The starting design is a 76-residue helical minibinder set against PTS sugar transporter subunit IIA from an uncultured Oscillibacter species. All complexes described here are computer models, and the binding outcomes are predictions drawn from them, not measurements.

Target: MTELFVLEGKAADWKEALALTAGKLLEEGCVCEDFYDCCVKREQEYPTGLTESCPVAIPHTSSDHVKRQSICALRLEEPVAFRQIDDDEAEMQARFVLNLALLNDHEHIDIMMNLIHFLKDRKTVEEMEQADLDGLSELLRKNILLQ

Starting binder: SRRAIRRLYKFIKQEVEVFLAGFPKVVNEFFGDLDAAFDRYMALDDADEFTEVSLQLLQKLKGKVIPAEKEQEAAQ

Modelled complex:
């Protein structure tokens, strides 16, 4: 079972956005103390910003920094620049940061498949932008966790 | 478009390479299949079909990873 935490807030840059999401996961006992630093290092090497039409970044790190499988979703009041997966010289403006803390590899594959479906459905992203936080939590459970 | 194909290919390859490094035989077979699909659908410029084939390959990969995970857990 994947625990989901949903936040809304502001960040000056992508590292501050990660500090908010990783800090929440640490506070809840879901991740190791080095999880934030590992996510930052991985984002620098393998950026996770999707596209301008899908304003989502999905920072994460390996499972050996995770205690319980979880996701912290942050809806940003102001967009924050992340580098894109397909061109790490290009930036995109993230409205959502989905900080993934995944324990095992078959569930990681499930999340990947669900994210691929999410990229295809522009309506879901539009609904996420308009929902209240309870509605956002429900949308993420349905589309990313299939619950 | 070809950009959508390249984006999805890069995403899948980076994630599988990093997160499934412990299953090299399964991963190498998957990369062979993914690379072939990438080449084919880049030539055809068919992002929808590449997406569908990629999901099929990921489902097949999951089916091979589950038993390998159980073997690793039992050995610990």

The binder engages through helices 1 and 3. On helix 1, Arg3 pairs with the target's Asp86, Phe11 rests on its Ile58 and Ile85, and Ile12 on its Met112 and Ile116. Further along, the binder's Glu15 reaches the target's Arg42, His60 and His108, while Phe19 covers the target loop from His60 to Ser62. Helix 3 lays Leu55, Leu58 and Lys62 along the target helix bearing Ile109, Asp110 and Met113.

Every swap is in the binder, and each variant is compared with the parent, the best design up to that point.

## Variant 1: R3E+F19K

R3E+F19K is predicted to impair binding. Arg3 bonds to the target's Gln84 and Asp86, whereas Glu3 holds on to nothing, perhaps repelled by the aspartate. Lys19 still touches the target's His60 and His108 and hydrogen-bonds to its Thr61 backbone, but lacks the ring that covered Thr61 and Ser62. Either loss could matter, and the parent stays.

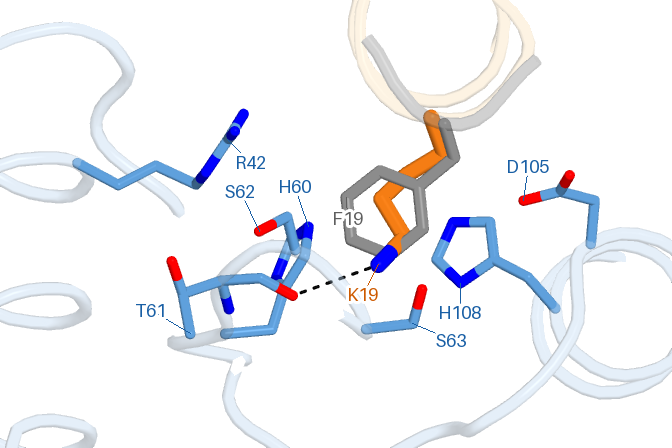
F19K beside the target's His60, Thr61, Ser62 and His108, with the old side chain gray, the new one orange and target residues blue. Dashes in these pictures mark polar contacts in a single prediction; the discussion ignores those that don't recur across predictions.

## Variant 2: F11V+I12W

With F11V+I12W, predicted affinity falls sharply. No reliable placement of the binder emerges, so only the old contacts offer clues. Valine may be too short to reach the target's Ile58 and Ile85, and tryptophan too bulky against its Met112 and Ile116. Neither swap is kept.

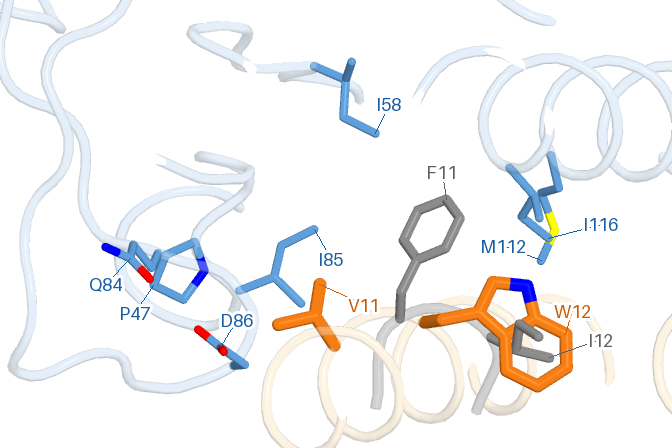
F11V+I12W laid onto the parent's pose, near the target's Ile58, Ile85, Met112 and Ile116.

## Variant 3: F11Q+Q14L

The calculation strongly disfavors F11Q+Q14L. Again the binder's position is uncertain. Gln11 would bring a polar amide to a hydrophobic patch, and Leu14 replaces a glutamine resting on the target's Tyr46. Both this variant and the previous one remove Phe11, suggesting that the ring is an anchor, though neither isolates it. The parent is unchanged.

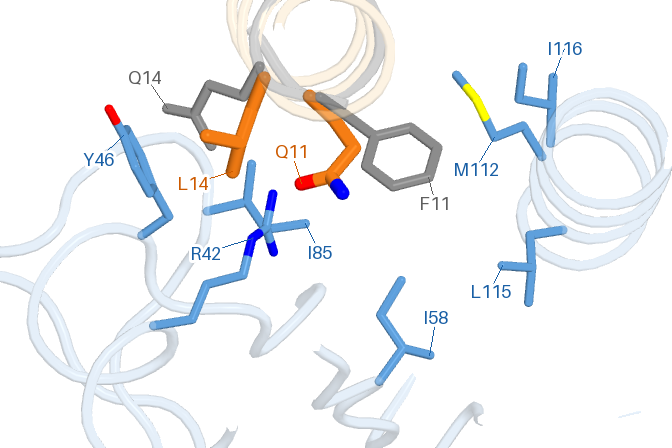
F11Q+Q14L laid onto the parent's pose, near the target's Tyr46, Ile58 and Ile85.

## Variant 4: E15L+P67A

The modelled interface improves with E15L+P67A. Leu15 gives up glutamate's salt bridge to the target's Arg42 and hydrogen bonds to its His60 and His108, but keeps packing against His60 and Met112 and adds Leu100. The binder's Phe11 also gains the target's Leu115 and Ile116. Burying a charge means stripping away its water, a cost these bonds may not have repaid. Position 67 has no lasting target contact either way, though replacing proline could steady helix 3. Both swaps pass into the new parent.

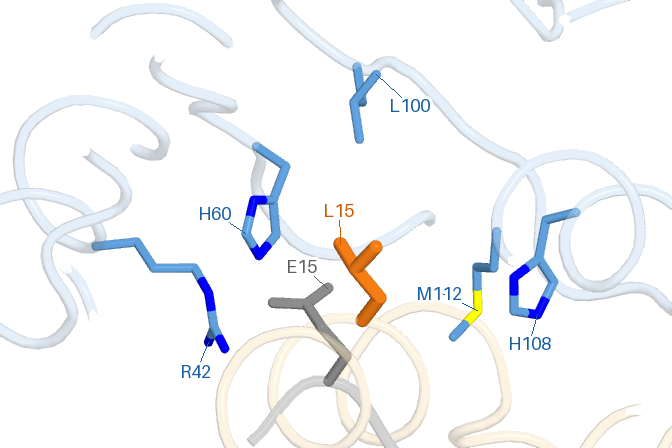
E15L among the target's Arg42, His60, Leu100, His108 and Met112.

## Variant 5: A68V

A68V leaves predicted affinity about level. Neither alanine nor valine at this helix 3 position makes steady contact with the target, and only small shifts appear elsewhere. The parent keeps Ala68.

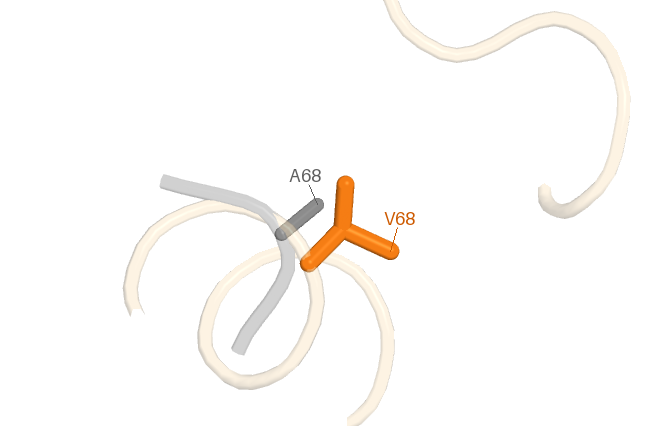
A68V, with no target residue close enough to draw.

## Variant 6: L58Q+I66M

L58Q+I66M is far inferior by the score. Leu58 sits on the target's Ile109 and Met113; Gln58 loses Ile109 and lies against Met112 and Met113, which offer its amide little hydrogen bonding. Met66 touches the target's His106 just as isoleucine did. Position 58 is thus the likelier cause, and both swaps are dropped.

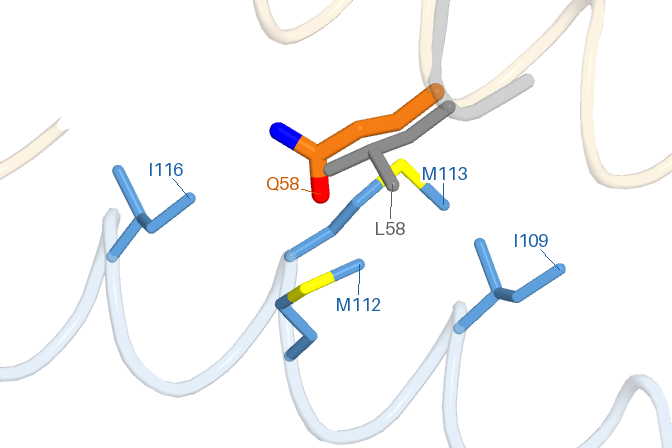
L58Q against the target's Ile109, Met112, Met113 and Ile116.

## Variant 7: K10E+L58F

Predicted affinity falls with K10E+L58F. Position 10 moves from the target's Ile85 to its Asp86, putting like charges together. Phe58 retains the target's Ile109 and Met113 and adds Met112 and Ile116, but the binder's Leu15 loses the target's Leu100. Charge repulsion or crowding by the ring may outweigh the extra packing. The parent stands.

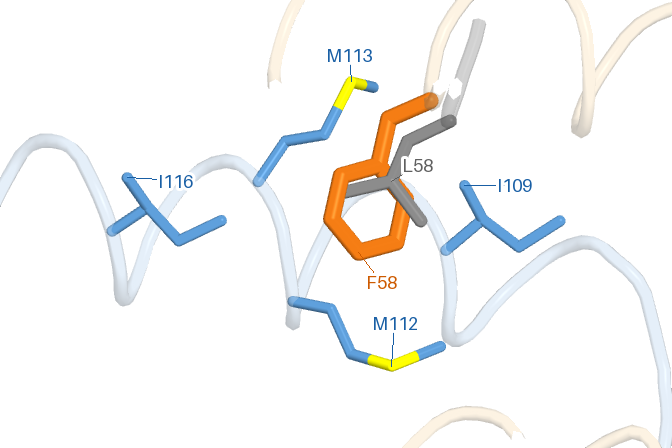
L58F against the target's Ile109, Met112, Met113 and Ile116.

## Variant 8: D48Y

By the score, D48Y is on a par with the parent. Neither residue holds a steady target contact. The binder's Glu52 picks up a salt bridge to the target's Lys120 without evident benefit, and the swap is not retained.

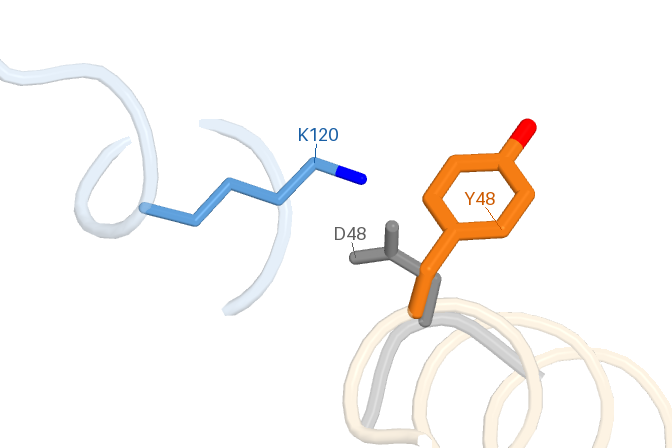
D48Y near the target's Lys120.

## Variant 9: K10A+A21P

K10A+A21P is predicted to improve binding. Ala10 still touches the target's Ile85, so the long lysine seems unnecessary. Pro21, which has no backbone NH, loses alanine's backbone hydrogen bond to the target's Asn104. Meanwhile the binder's Gln14 bonds to the target's Tyr46 backbone, the Leu15 backbone bonds to the target's His108, and Phe19 trades the target's His60 for its Asn104. Helix 1 may be settling into a better fit, though neither swap can be credited alone. This variant becomes the parent.

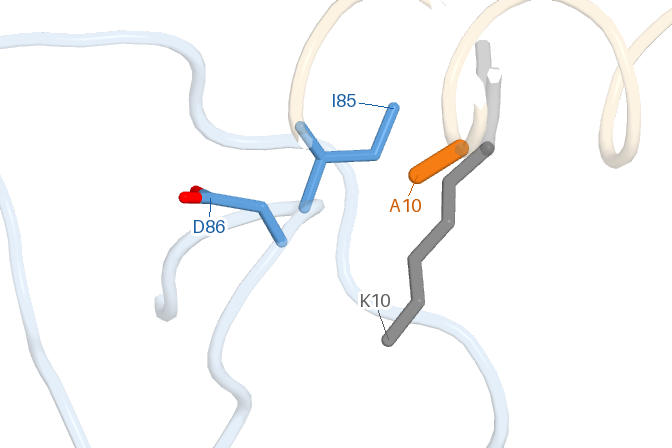
K10A beside the target's Ile85 and Asp86.

## Variant 10: A10S+E69N

The calculation is essentially indifferent to A10S+E69N. Ser10 keeps the contact with the target's Ile85. Asn69 gives up glutamate's packing on the target's Asp105 and hydrogen bonds to its His106, which suggests that these bonds at the edge of the site contribute little. The parent carries on.

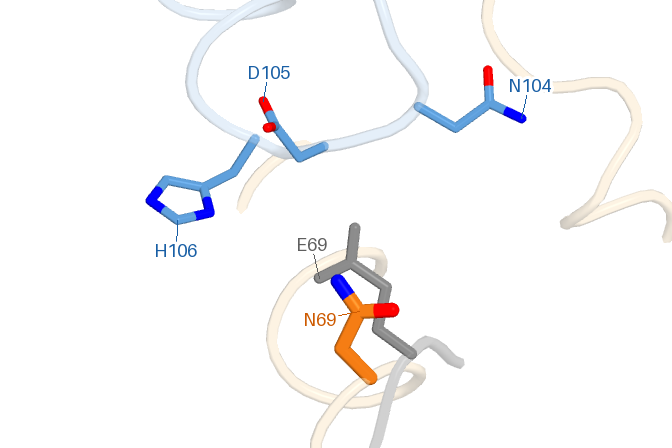
E69N near the target's Asn104, Asp105 and His106.

## Variant 11: L15F+E17R

With L15F+E17R, the modelled interface deteriorates. Phe15 reaches the target's Leu102 and Leu115 but leaves its His60, and the binder's Gln14 loses its hold on the target's Arg42 and Tyr46, as if the ring displaced the helix. Arg17 also forfeits glutamate's salt bridge to the target's Arg42. Bulk and charge reversal are both plausible causes, and neither swap is kept.

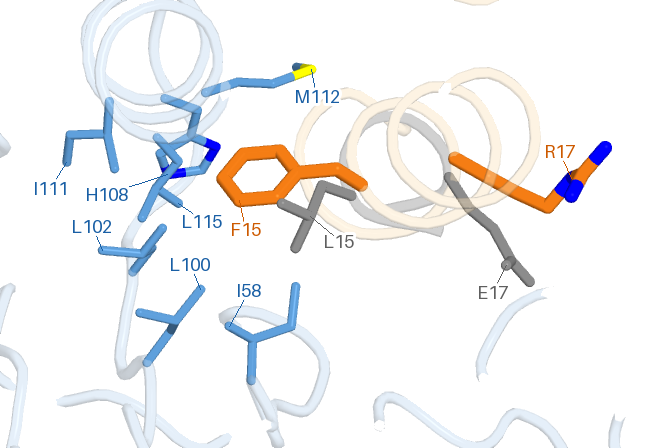
L15F+E17R, with the target's Leu100, Leu102, His108, Met112 and Leu115.

## Variant 12: R3Y+R7K

R3Y+R7K is predicted to leave binding much the same. Tyr3 loses the salt bridge to the target's Asp86, but keeps a hydrogen bond to its Gln84 and rests on its Thr51. Lys7 likewise touches Thr51 and bonds to Gln84, giving up arginine's contacts with the target's Leu50 and Asp86. This end of helix 1 seems to accept alternative arrangements. The parent retains both arginines.

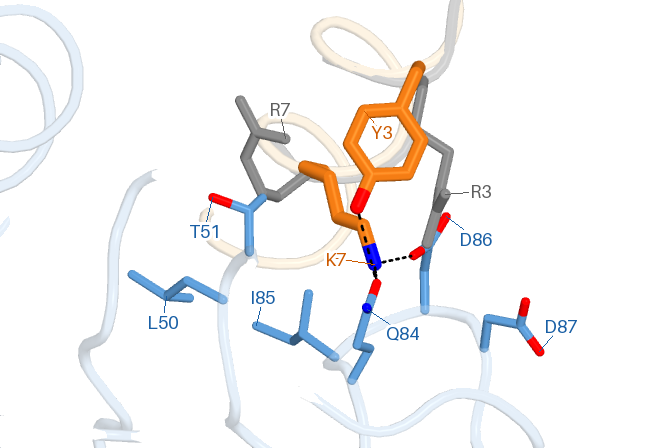
R3Y+R7K near the target's Leu50, Thr51, Gln84 and Asp86.

## Variant 13: V18R

The calculation disfavors V18R. Val18 nestles against the target's Ser62, while Arg18 offers only a backbone hydrogen bond to its Asn104. The long, charged side chain finds no partner and probably fits this spot poorly. Val18 stays.

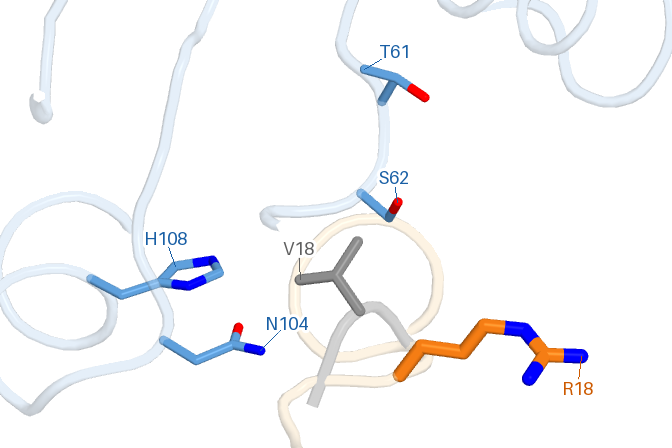
V18R near the target's Thr61, Ser62, Asn104 and His108.

## Variant 14: A68V

A68V, now on a parent carrying K10A+A21P, is superior by the score. The contacts do not explain why: position 68 still makes no steady target contact, and the binder's Gln14 loses its bond to the target's Tyr46 backbone. Since the same swap was neutral earlier, the gain may depend on background or reflect variation in the calculation. Val68 is carried forward.

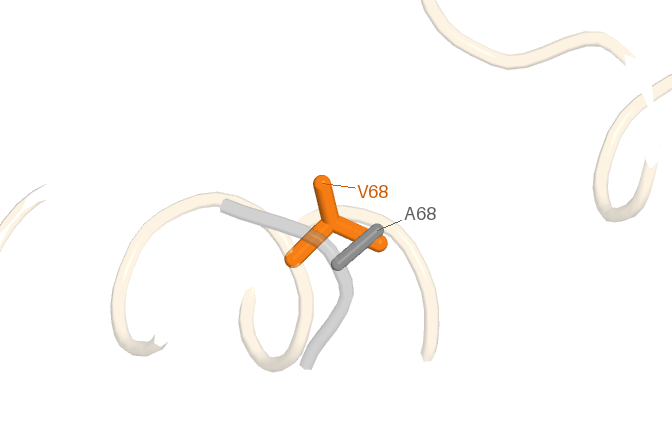
A68V, with no target residue within drawing range.

## Variant 15: L15D+E69L

L15D+E69L is predicted to impair binding severely. Asp15 hydrogen-bonds to the target's His108 and touches its Met112, but loses His60 and Leu100, placing a charge in a largely nonpolar pocket. Leu69 only grazes the target's His106. Because losing Glu69's bonds was tolerated in variant 10, Asp15 is the stronger suspect. The parent remains.

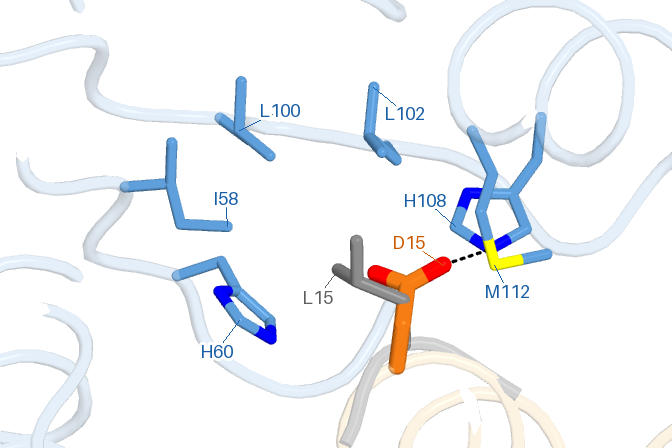
L15D among the target's His60, Leu100, His108 and Met112.

## Variant 16: K62S

Predicted affinity falls with K62S. Lys62 lies along the target's His106 and Ile109 and forms a salt bridge with its Asp110. Serine still touches Ile109 and hydrogen-bonds to Asp110, but lacks lysine's reach and charge, both of which probably help. Lys62 is retained.

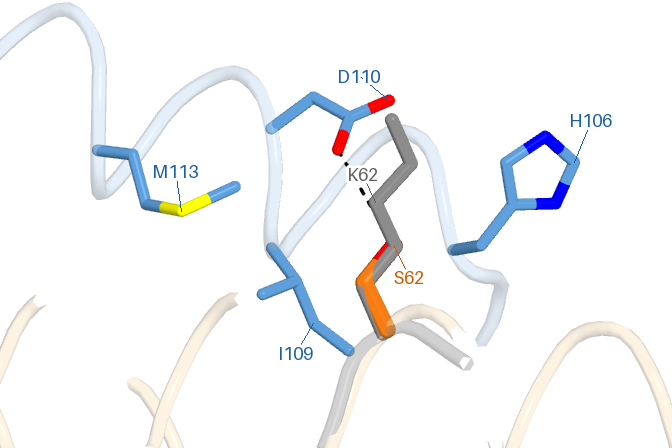
K62S beside the target's His106, Ile109, Asp110 and Met113.

## The final design

The best design is variant 14, which carries K10A+E15L+A21P+P67A+A68V. It is far superior to the start by the score, and its interface is modelled with confidence.

Final binder: SRRAIRRLYAFIKQLVEVFLPGFPKVVNEFFGDLDAAFDRYMALDDADEFTEVSLQLLQKLKGKVIAVEKEQEAAQ

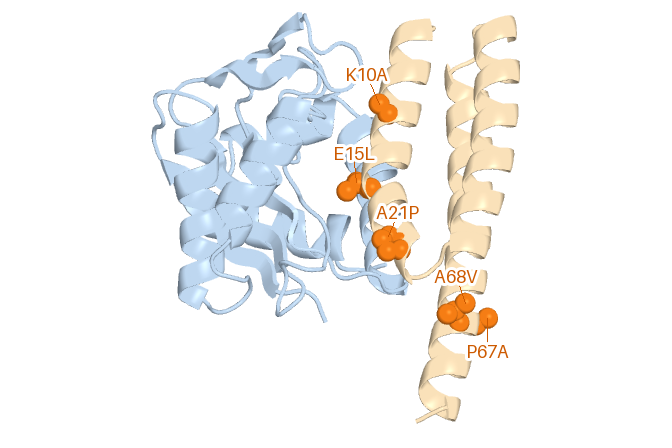
The final complex, with the target pale blue, the binder pale orange and side chains that differ from the start as orange spheres.

## What this target wants

The predictions favor a hydrophobic center of well-matched side chains. On the binder, that means aromatic Phe11 against the target's Ile58, Met112, Leu115 and Ile116, with Ile12 alongside; Leu15 against the target's His60, Leu100 and Met112; and Leu58 across its Ile109, Met112 and Met113. Compact Val18 suits the target's Ser62, and Phe19 covers its His108 and Ile109.

Around that center, the predictions favor complementary charges: the binder's Lys62 facing the target's Asp110 and, less certainly, Glu17 facing its Arg42. Position 10 needs only a small residue, and positions 3, 7, 48 and 69 tolerate some change. Pro21, Ala67 and Val68 accompany predicted gains without steadily touching the target.

The models argue against polar or charged residues at binder positions 11, 15 and 58, larger rings at 12, 15 and 58, arginine at 18, and acids near the target's Asp86. Apart from positions 18 and 62, the evidence for what to avoid comes from paired swaps, so it says less about any one residue than about the overall pattern.